# Single-residue edits to a nanobody against an HRDC domain-containing protein

The target was an HRDC domain-containing protein from Pseudomonadota, possibly one domain of a larger chain. Its site was mostly helical, with aromatic side chains bordered by charged and polar ones.

Target sequence: MKHKFFAISARHPEAGEEALDTFCSQHKVSFVEKQLVMDGEQSFWSVCVTYQVANSTFKGGDSRKPKVDYKKILSTEDFGLYLELHALRKEVAERQAVPAYAVFTNEHLAAMVQQRINSKSGLEGVSNIGSKRIEHYGEDFLQKLNEFWARDFLGKSGEAQENQS

Starting nanobody (VHH) sequence: EVQLVESGGGLVQPGGSLRLSCAASDYSFSNFNMGWYRQAPGKGREFVAAILASGVTYYADSVKGRFTISRDNSKNTVYLQMNSLRAEDTAVYYCAAQDLFRRDQLYWGQGTQVTVSS

Structure prediction before any mutation:
């Protein structure tokens, strides 16, 4: 197990967020720890990424990328949505007689959750999602995402109903 | 923190119309799911209508076809057009907001009274 530390400016986090996202996409991350260090204008997030060394041992097939454990990366609620999207992808892939990755990859599904994607234009902003995937599969996934984003909001009264037609 | 201010409530006869407004104080309004809830005396708060940050709308069955929710992100305002009002619509109407990135926080307005009486 190895550890990689990031110091992400609390005021200007954009570059640090990009570096963290890139690193986590390129390694088998076990877990991420974070702590806000309060230092006035110099306040920052101290982030420790615990990861396994990328295994260069002789892997065949589509195991060239490290498997990401989204249960450890996503919050419990976000991971729940990720699993719902995973199940929807399986259903769509079976219906369309295509492999699951031809619908959306695991990275696509995780990005939809992490970025709070709620629109077609939002999907177009997700890395490596092409317009053909969005045209063929986007509507079903956007419906699921929007239902989930509203779930707690609509459920607060105990009698929320969906009337979208 | 988000502050929500409702307006447009009042007394109206059955069959009449009112338009409620809810102004939000947060410049991140476009990231919010917005909605209206209502509470009649002695009853729990019930869902009326919602408009998501995406623009998707939801309505309770009891108001579908009579009420229309809309939003104007340039004015940080959500509207509820209430038509064909009935006595059963009498309640305090609350604006509610949920930030998509802080979903554990739900913000409520103070409420505006709507009374439908002949």
């Amino acid at each position: 197990m190895k550890h990689k530390f990031f110091a992400i400016s609390a005021r200007h986090p954009e570059a640090g967020e990009e570096a963290l996202d890139t690193f986590c996409s390129q390694h088998k991350v076990s877990f991420v720890e974070k702590q806000l260090v309060m230092d006035g204008e110099q306040s920052f997030w101290s982030v420790c990424v615990t990861y396994q060394v990328a295994n260069s041992t002789f892997k065949g097939g589509d195991s060239r990328k490290p498997k990401v454990d989204y249960k450890k990366i996503l919050s419990t609620e976000d991971f729940g949505l990720y699993l719902e999207l995973h199940a929807l992808r399986k259903e769509v892939a079976e219906r369309q007689a295509v492999p699951a990755y031809a619908v959306f990859t695991n990275e696509h599904l995780a990005a939809m959750v992490q970025q709070r994607i709620n629109s077609k234009s939002g999907l177009e902003g997700v890395s490596n999602i092409g317009s053909k995937r969005i045209e063929h599969y986007g509507e079903d996934f956007l419906q699921k995402l929007n239902e989930f984003w509203a779930r707690d909001f609509l459920g607060k009264s105990g009698e929320a109903q969906e009337n979208q037609s | 923190e988000v502050q929500l201010v409702e307006s447009g409530g009042g007394l109206v006869q059955p069959g009449g119309s009112l338009r409620l407004s809810c102004a939000a104080s947060d410049y991140s309004f476009s990231n919010f799911n917005m909605g209206w809830y209502r509470q009649a005396p002695g009853k729990g708060r019930e869902f009326v209508a919602a408009i998501l940050a995406s623009g998707v709308t939801y309505y309770a069955d009891s108001v579908k076809g009579r009420f229309t929710i809309s939003r104007d992100n340039s004015k940080n305002t959500v509207y509820l057009q209430m038509n064909s009002l009935r006595a059963e619509d009498t309640a305090v109407y609350y604006c509610a907001a949920q930030d998509l990135f802080r979903r554990d926080q739900l913000y409520w307005g103070q409420g505006t009274q709507v009374t439908v009486s002949s």

All structures and binding effects described here were predicted by computation, not measured. Residues are numbered sequentially along each chain, not by an antibody scheme, and every edited residue belongs to the binder.

Initially, binder residues from all three complementarity-determining regions (CDRs) surrounded target Phe153, and CDR3 also reached target Glu77, Arg116, Trp149 and Asp152. Each variant was made from, and compared with, the best design so far, called the incumbent.

## 1. Leu100 to Val

Leu100, in CDR3, lay against target Trp149 and hydrogen-bonded through its backbone to target Arg116. The predicted effect of valine was to reduce binding, and the incumbent stayed. The variant could not be placed reliably on the target, but a shorter, β-branched side chain may reach the tryptophan less well.

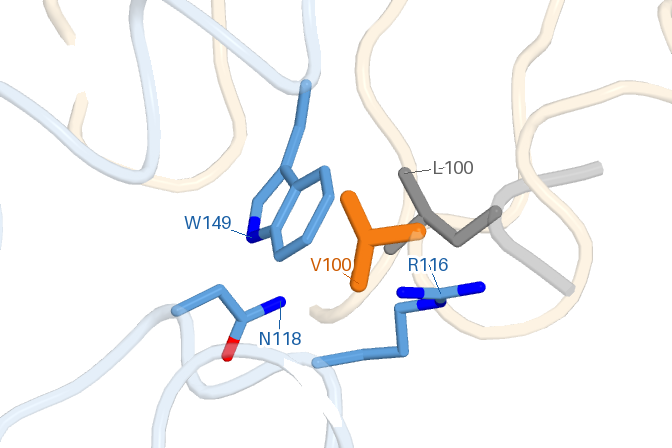
Leu100 to Val, with the old side chain gray, the new one orange, and target Arg116, Asn118 and Trp149 blue. In every panel, a dashed line is a polar contact in that particular model; a bond that most other predictions lack is treated as absent in the text.

## 2. Gly35 to Met

Gly35, in CDR1, only grazed target Phe153. The methionine variant showed diminished binding in the prediction and was dropped. Its position on the target was uncertain. Plausibly, there was too little room for a long side chain where glycine had none.

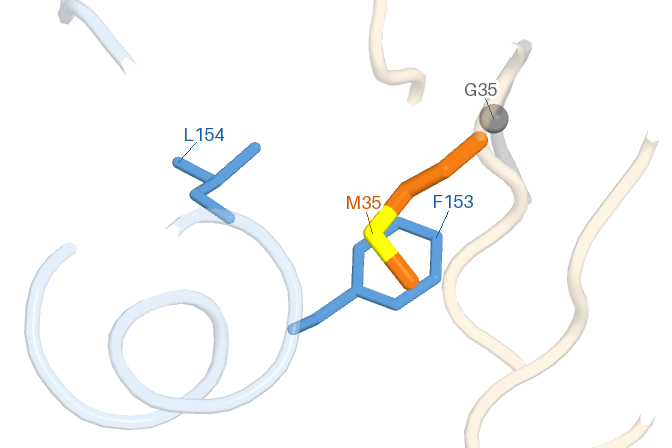
Gly35 to Met, laid onto the earlier design's pose, with target Phe153 and Leu154.

## 3. Tyr59 to Phe

Tyr59, in CDR2, made marginal contact with target Gln161. With phenylalanine, the modelled complex seemed just as tightly bound, so tyrosine remained. The new ring also just brushed that glutamine, suggesting that the hydroxyl contributed little.

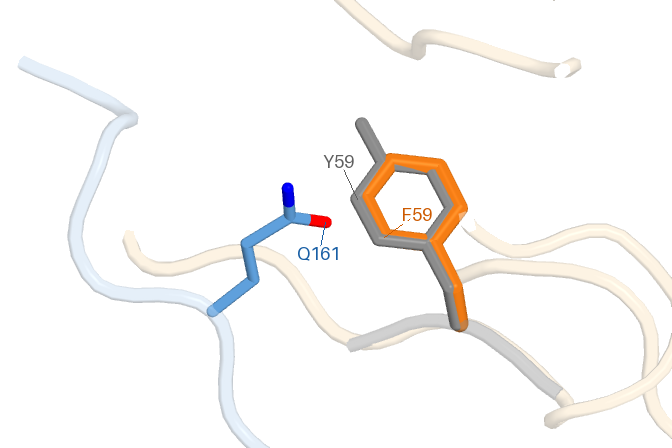
Tyr59 to Phe with target Gln161, the old binder laid onto the new pose.

## 4. Leu52 to Gln

Leu52, in CDR2, rested on target Asn146 and Ala150. Taken on its own, glutamine appeared to disfavor predicted binding and was not kept. No dependable model of the complex emerged, although a polar amide may suit the alanine's methyl group less well than leucine does.

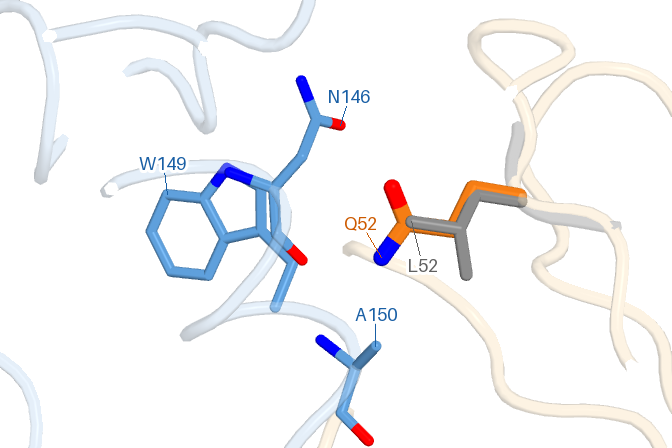
Leu52 to Gln, laid onto the earlier design's pose, with target Asn146, Trp149 and Ala150.

## 5. Ala96 to Asn

Ala96, in CDR3, packed against target Phe153. The asparagine variant was classed as strongly affinity-enhancing in the prediction and became the incumbent. Asn96 kept the ring contact and added a hydrogen bond to target Ser157.

The binder also shifted. Its Arg45 met target Gln161, its Gln98 hydrogen-bonded to target Asp152, and its Tyr58 moved from target Leu154 to Ala150. Hydrogen bonds from binder Tyr37 to the target Phe153 backbone and from binder Ser54 to target Asn146 were lost. A compact amide probably suited a position beside both a ring and a hydroxyl, though the gain may also have reflected the wider rearrangement.

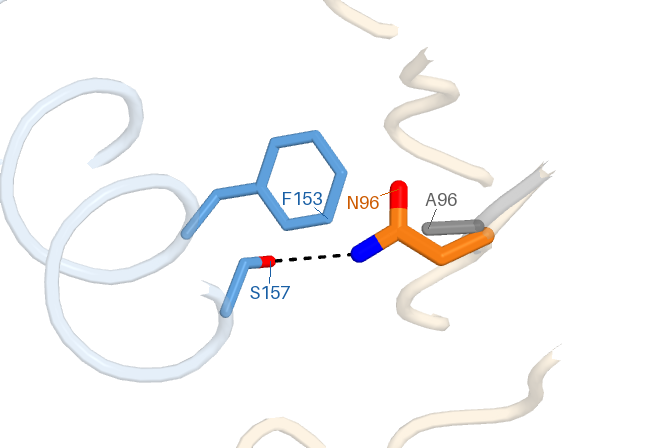
Ala96 to Asn with target Phe153 and Ser157, the old binder laid onto the new pose.

## 6. Tyr27 to Phe

Tyr27, in CDR1, had no consistent contact with the target. With phenylalanine introduced, computed affinity held steady, and the incumbent was unchanged. Phe27 was equally uninvolved, so removing the hydroxyl presumably cost the interface nothing.

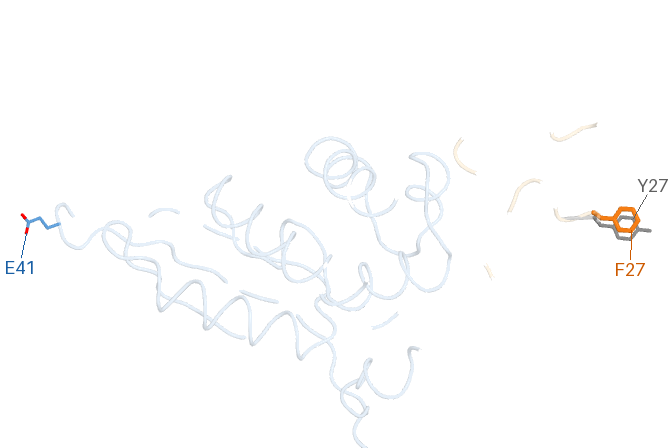
Tyr27 to Phe, shown with target Glu41.

## 7. Arg102 to Trp

Arg102, although in CDR3, did not steadily engage the target. Tryptophan did essentially nothing to predicted binding and was not adopted. The indole found no lasting partner either, which probably explains why its added surface brought no benefit.

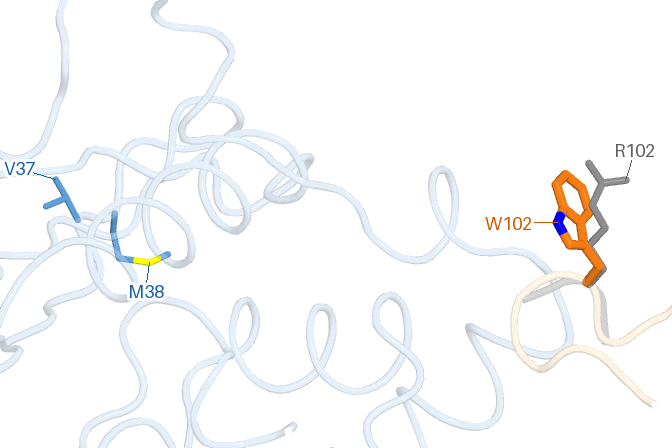
Arg102 to Trp, shown with target Val37 and Met38.

## 8. Asp104 to Ser

Asp104, in CDR3, lightly touched target Glu77 and Lys156. In the serine variant, modelled binding was preserved, and the incumbent stood. Ser104 only skimmed the lysine. Removing a charge near both an acid and a base may have traded weak repulsion against weak attraction.

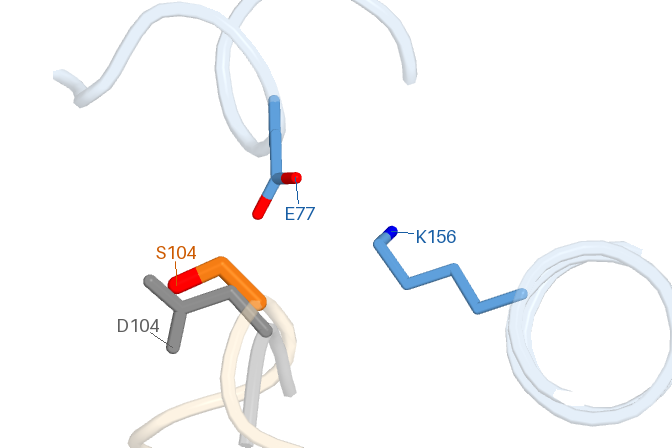
Asp104 to Ser, shown with target Glu77 and Lys156.

## 9. Arg102 to Gly

Arg102 still lacked a stable target partner. With glycine, the predicted complex seemed as tightly bound as before, and arginine was retained. Gly102 made no persistent contact. Together with the tryptophan variant, this suggested that neither size nor charge mattered much here.

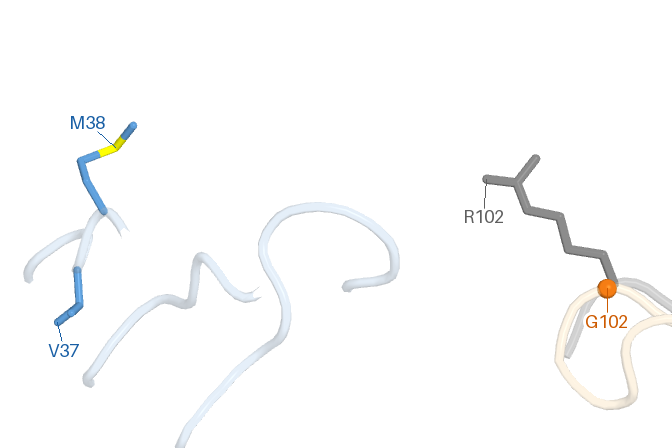
Arg102 to Gly, shown with target Val37 and Met38.

## 10. Val56 to Ile

Val56, in CDR2, made no sustained target contact. By itself, isoleucine appeared to favor binding in the prediction, and it joined Asn96 in the new incumbent. Ile56 packed against target Asn146. Its extra carbon probably closed a small gap while preserving the β-branched shape.

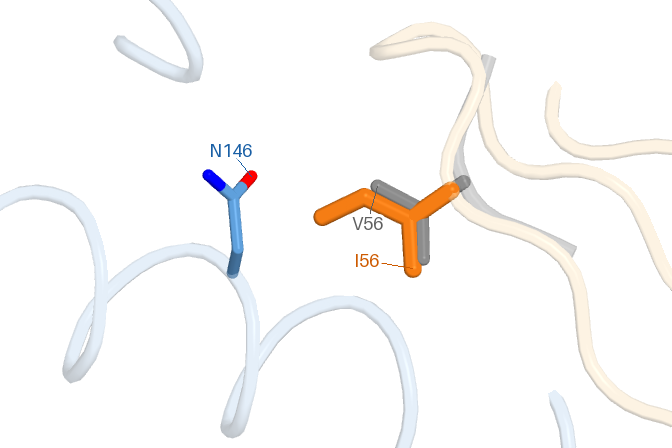
Val56 to Ile, shown with target Asn146.

## 11. Leu106 to Phe

Leu106, in CDR3, sat against target Phe153 and Lys156. The prediction classed phenylalanine as strongly affinity-reducing, and leucine stayed. Phe106 touched the same residues, so the contacts alone did not explain the loss. A larger, rigid ring may have fitted the space poorly.

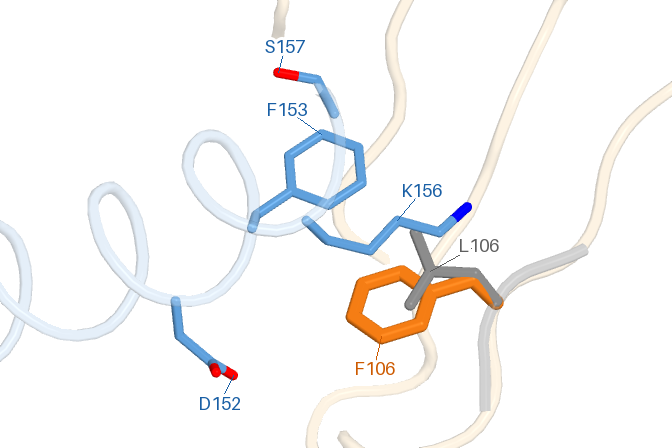
Leu106 to Phe, shown with target Asp152, Phe153, Lys156 and Ser157.

## 12. Asp104 to Asn

In the current incumbent, Asp104 formed a salt bridge with target Lys156 while lying near the like charge of target Glu77. With asparagine introduced, expected affinity remained level, and the edit was not carried forward. Asn104 hydrogen-bonded to the lysine. That bond and the relief of repulsion may have offset the lost salt bridge.

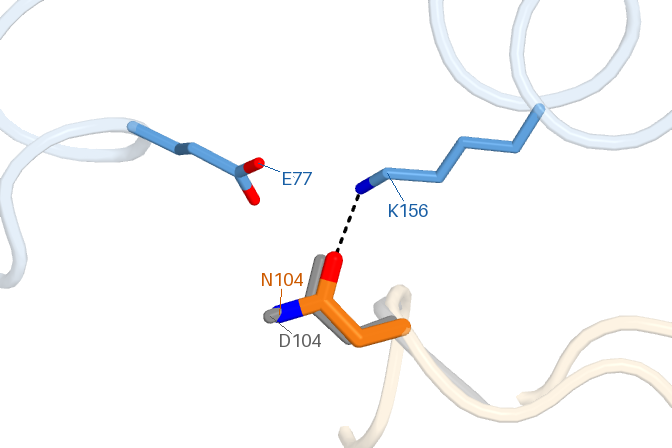
Asp104 to Asn, shown with target Glu77 and Lys156.

## 13. Leu100 to Phe

Leu100 now packed against target Arg116 and Trp149, with its backbone still bonded to the arginine. The modelled effect of phenylalanine was to weaken binding, so the incumbent stayed. Phe100 retained these contacts and also reached target Asn118, leaving the decline unexplained. Since valine also fared worse, the position may require leucine's particular shape.

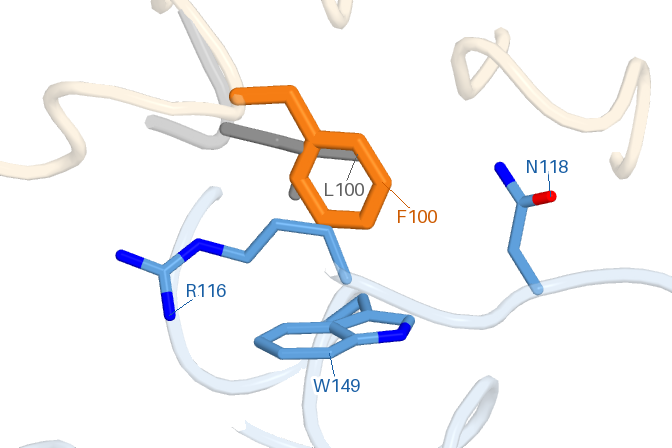
Leu100 to Phe, shown with target Arg116, Asn118 and Trp149.

## 14. Asn33 to Arg

Asn33, in CDR1, lay against target Phe153. In the arginine variant, predicted binding was greatly diminished, and the edit was discarded. Arg33 kept that contact, adding a salt bridge to target Asp152 and a hydrogen bond to the target Trp149 backbone. However, binder Gln98 lost its bond to the same aspartate, and binder Leu106 lost contact with target Lys156. The long side chain probably disrupted more than it contributed.

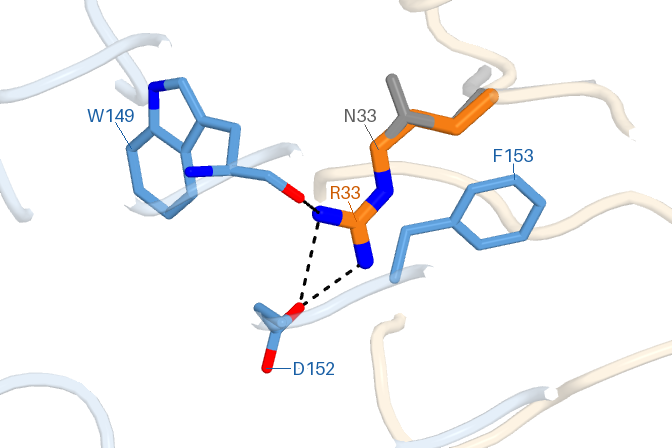
Asn33 to Arg, shown with target Trp149, Asp152 and Phe153.

## 15. Arg103 to Tyr

Arg103, in CDR3, formed salt bridges with target Glu77, Asp78 and Asp152 and packed against target Trp149 and Asp152, near the positive charges of target Arg116 and Lys156. With tyrosine, the computed complex seemed far more loosely bound, and arginine remained. Tyr103 touched target Glu77, Arg116 and Asp152, and hydrogen-bonded to target Asp78 and, through its own backbone, target Lys156. A neutral residue apparently could not replace a positive charge within this acidic cluster.

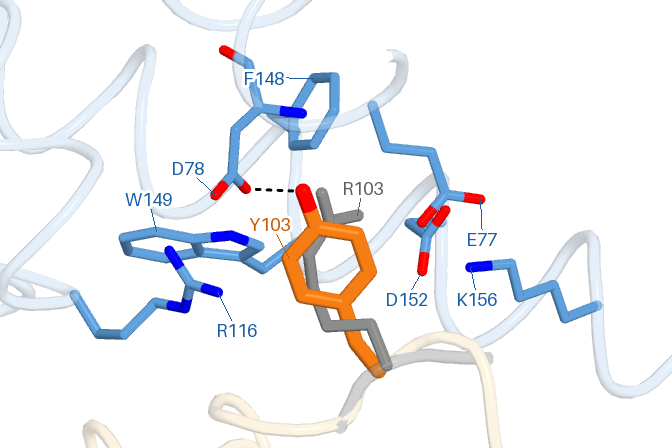
Arg103 to Tyr, shown with target Glu77, Asp78, Arg116, Phe148, Trp149, Asp152 and Lys156.

## 16. Leu100 to Pro

Leu100 still contacted target Trp149 and Arg116, the latter partly through a backbone hydrogen bond. Taken alone, proline appeared to disfavor predicted binding strongly and was rejected. No trustworthy binding arrangement was obtained. Proline restricts the backbone and lacks an amide hydrogen, either of which could have disturbed this stretch of CDR3.

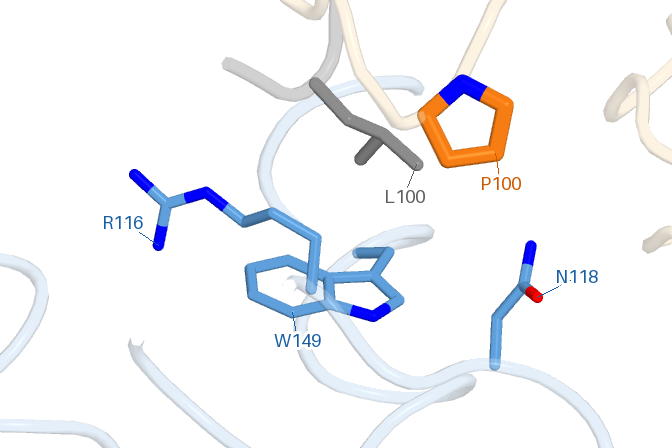
Leu100 to Pro, shown with target Arg116, Asn118 and Trp149.

## 17. Gln98 to Tyr

Gln98, in CDR3, hydrogen-bonded to target Asp152 and rested on target Phe153. Tyrosine was classed as sharply reducing computed affinity, and the incumbent stood. Tyr98 kept both interactions and reached target Lys156, but binder Leu106 lost that lysine, and binder Arg103 no longer packed against target Trp149 and Asp152. The ring probably crowded its neighbors.

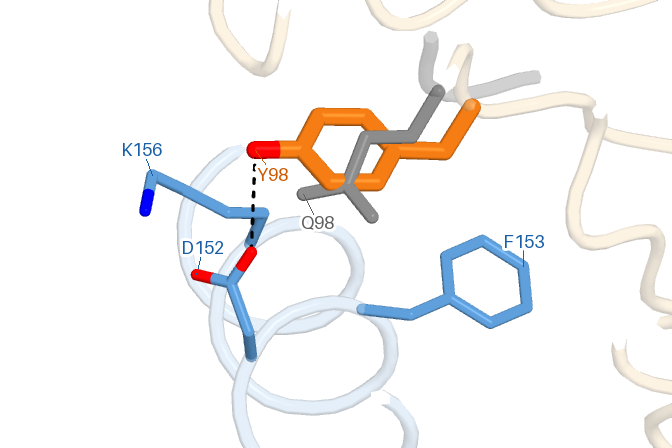
Gln98 to Tyr, shown with target Asp152, Phe153 and Lys156.

## The resulting design and the target's preferences

The best design combined Ala96 to Asn with Val56 to Ile. It was predicted to bind far better than the starting nanobody, and its interface was modelled with confidence.

Final sequence: EVQLVESGGGLVQPGGSLRLSCAASDYSFSNFNMGWYRQAPGKGREFVAAILASGITYYADSVKGRFTISRDNSKNTVYLQMNSLRAEDTAVYYCNAQDLFRRDQLYWGQGTQVTVSS

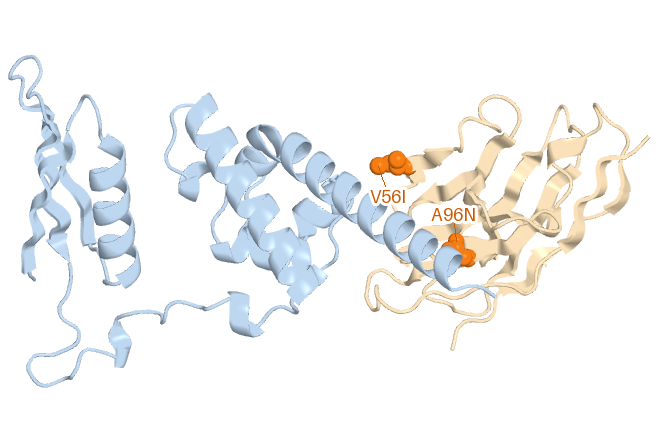
The whole final complex, with the target pale blue, the binder pale orange and side chains that differ from the start as orange spheres.

The predictions favored modestly sized side chains around target Phe153, supplied by binder Asn33, Asn96, Gln98 and Leu106, with the amides at 96 and 98 bonding to target Ser157 and Asp152, respectively. They also favored binder Arg103 among target Glu77, Asp78 and Asp152, binder Leu100 against target Arg116 and Trp149, and the binder's aliphatic Leu52 and Ile56 over target Ala150 and Asn146. Binder positions 27, 59, 102 and 104 tolerated the edits tried without benefiting.

On these predictions, the binder edits to avoid were bulky replacements at 33, 35, 98 and 106, a polar residue at 52, loss of the positive charge at 103, and a change of shape at 100. Added contacts were favored where they came from small extensions, whereas large side chains at the center of the site lowered expected affinity even when they gained new partners.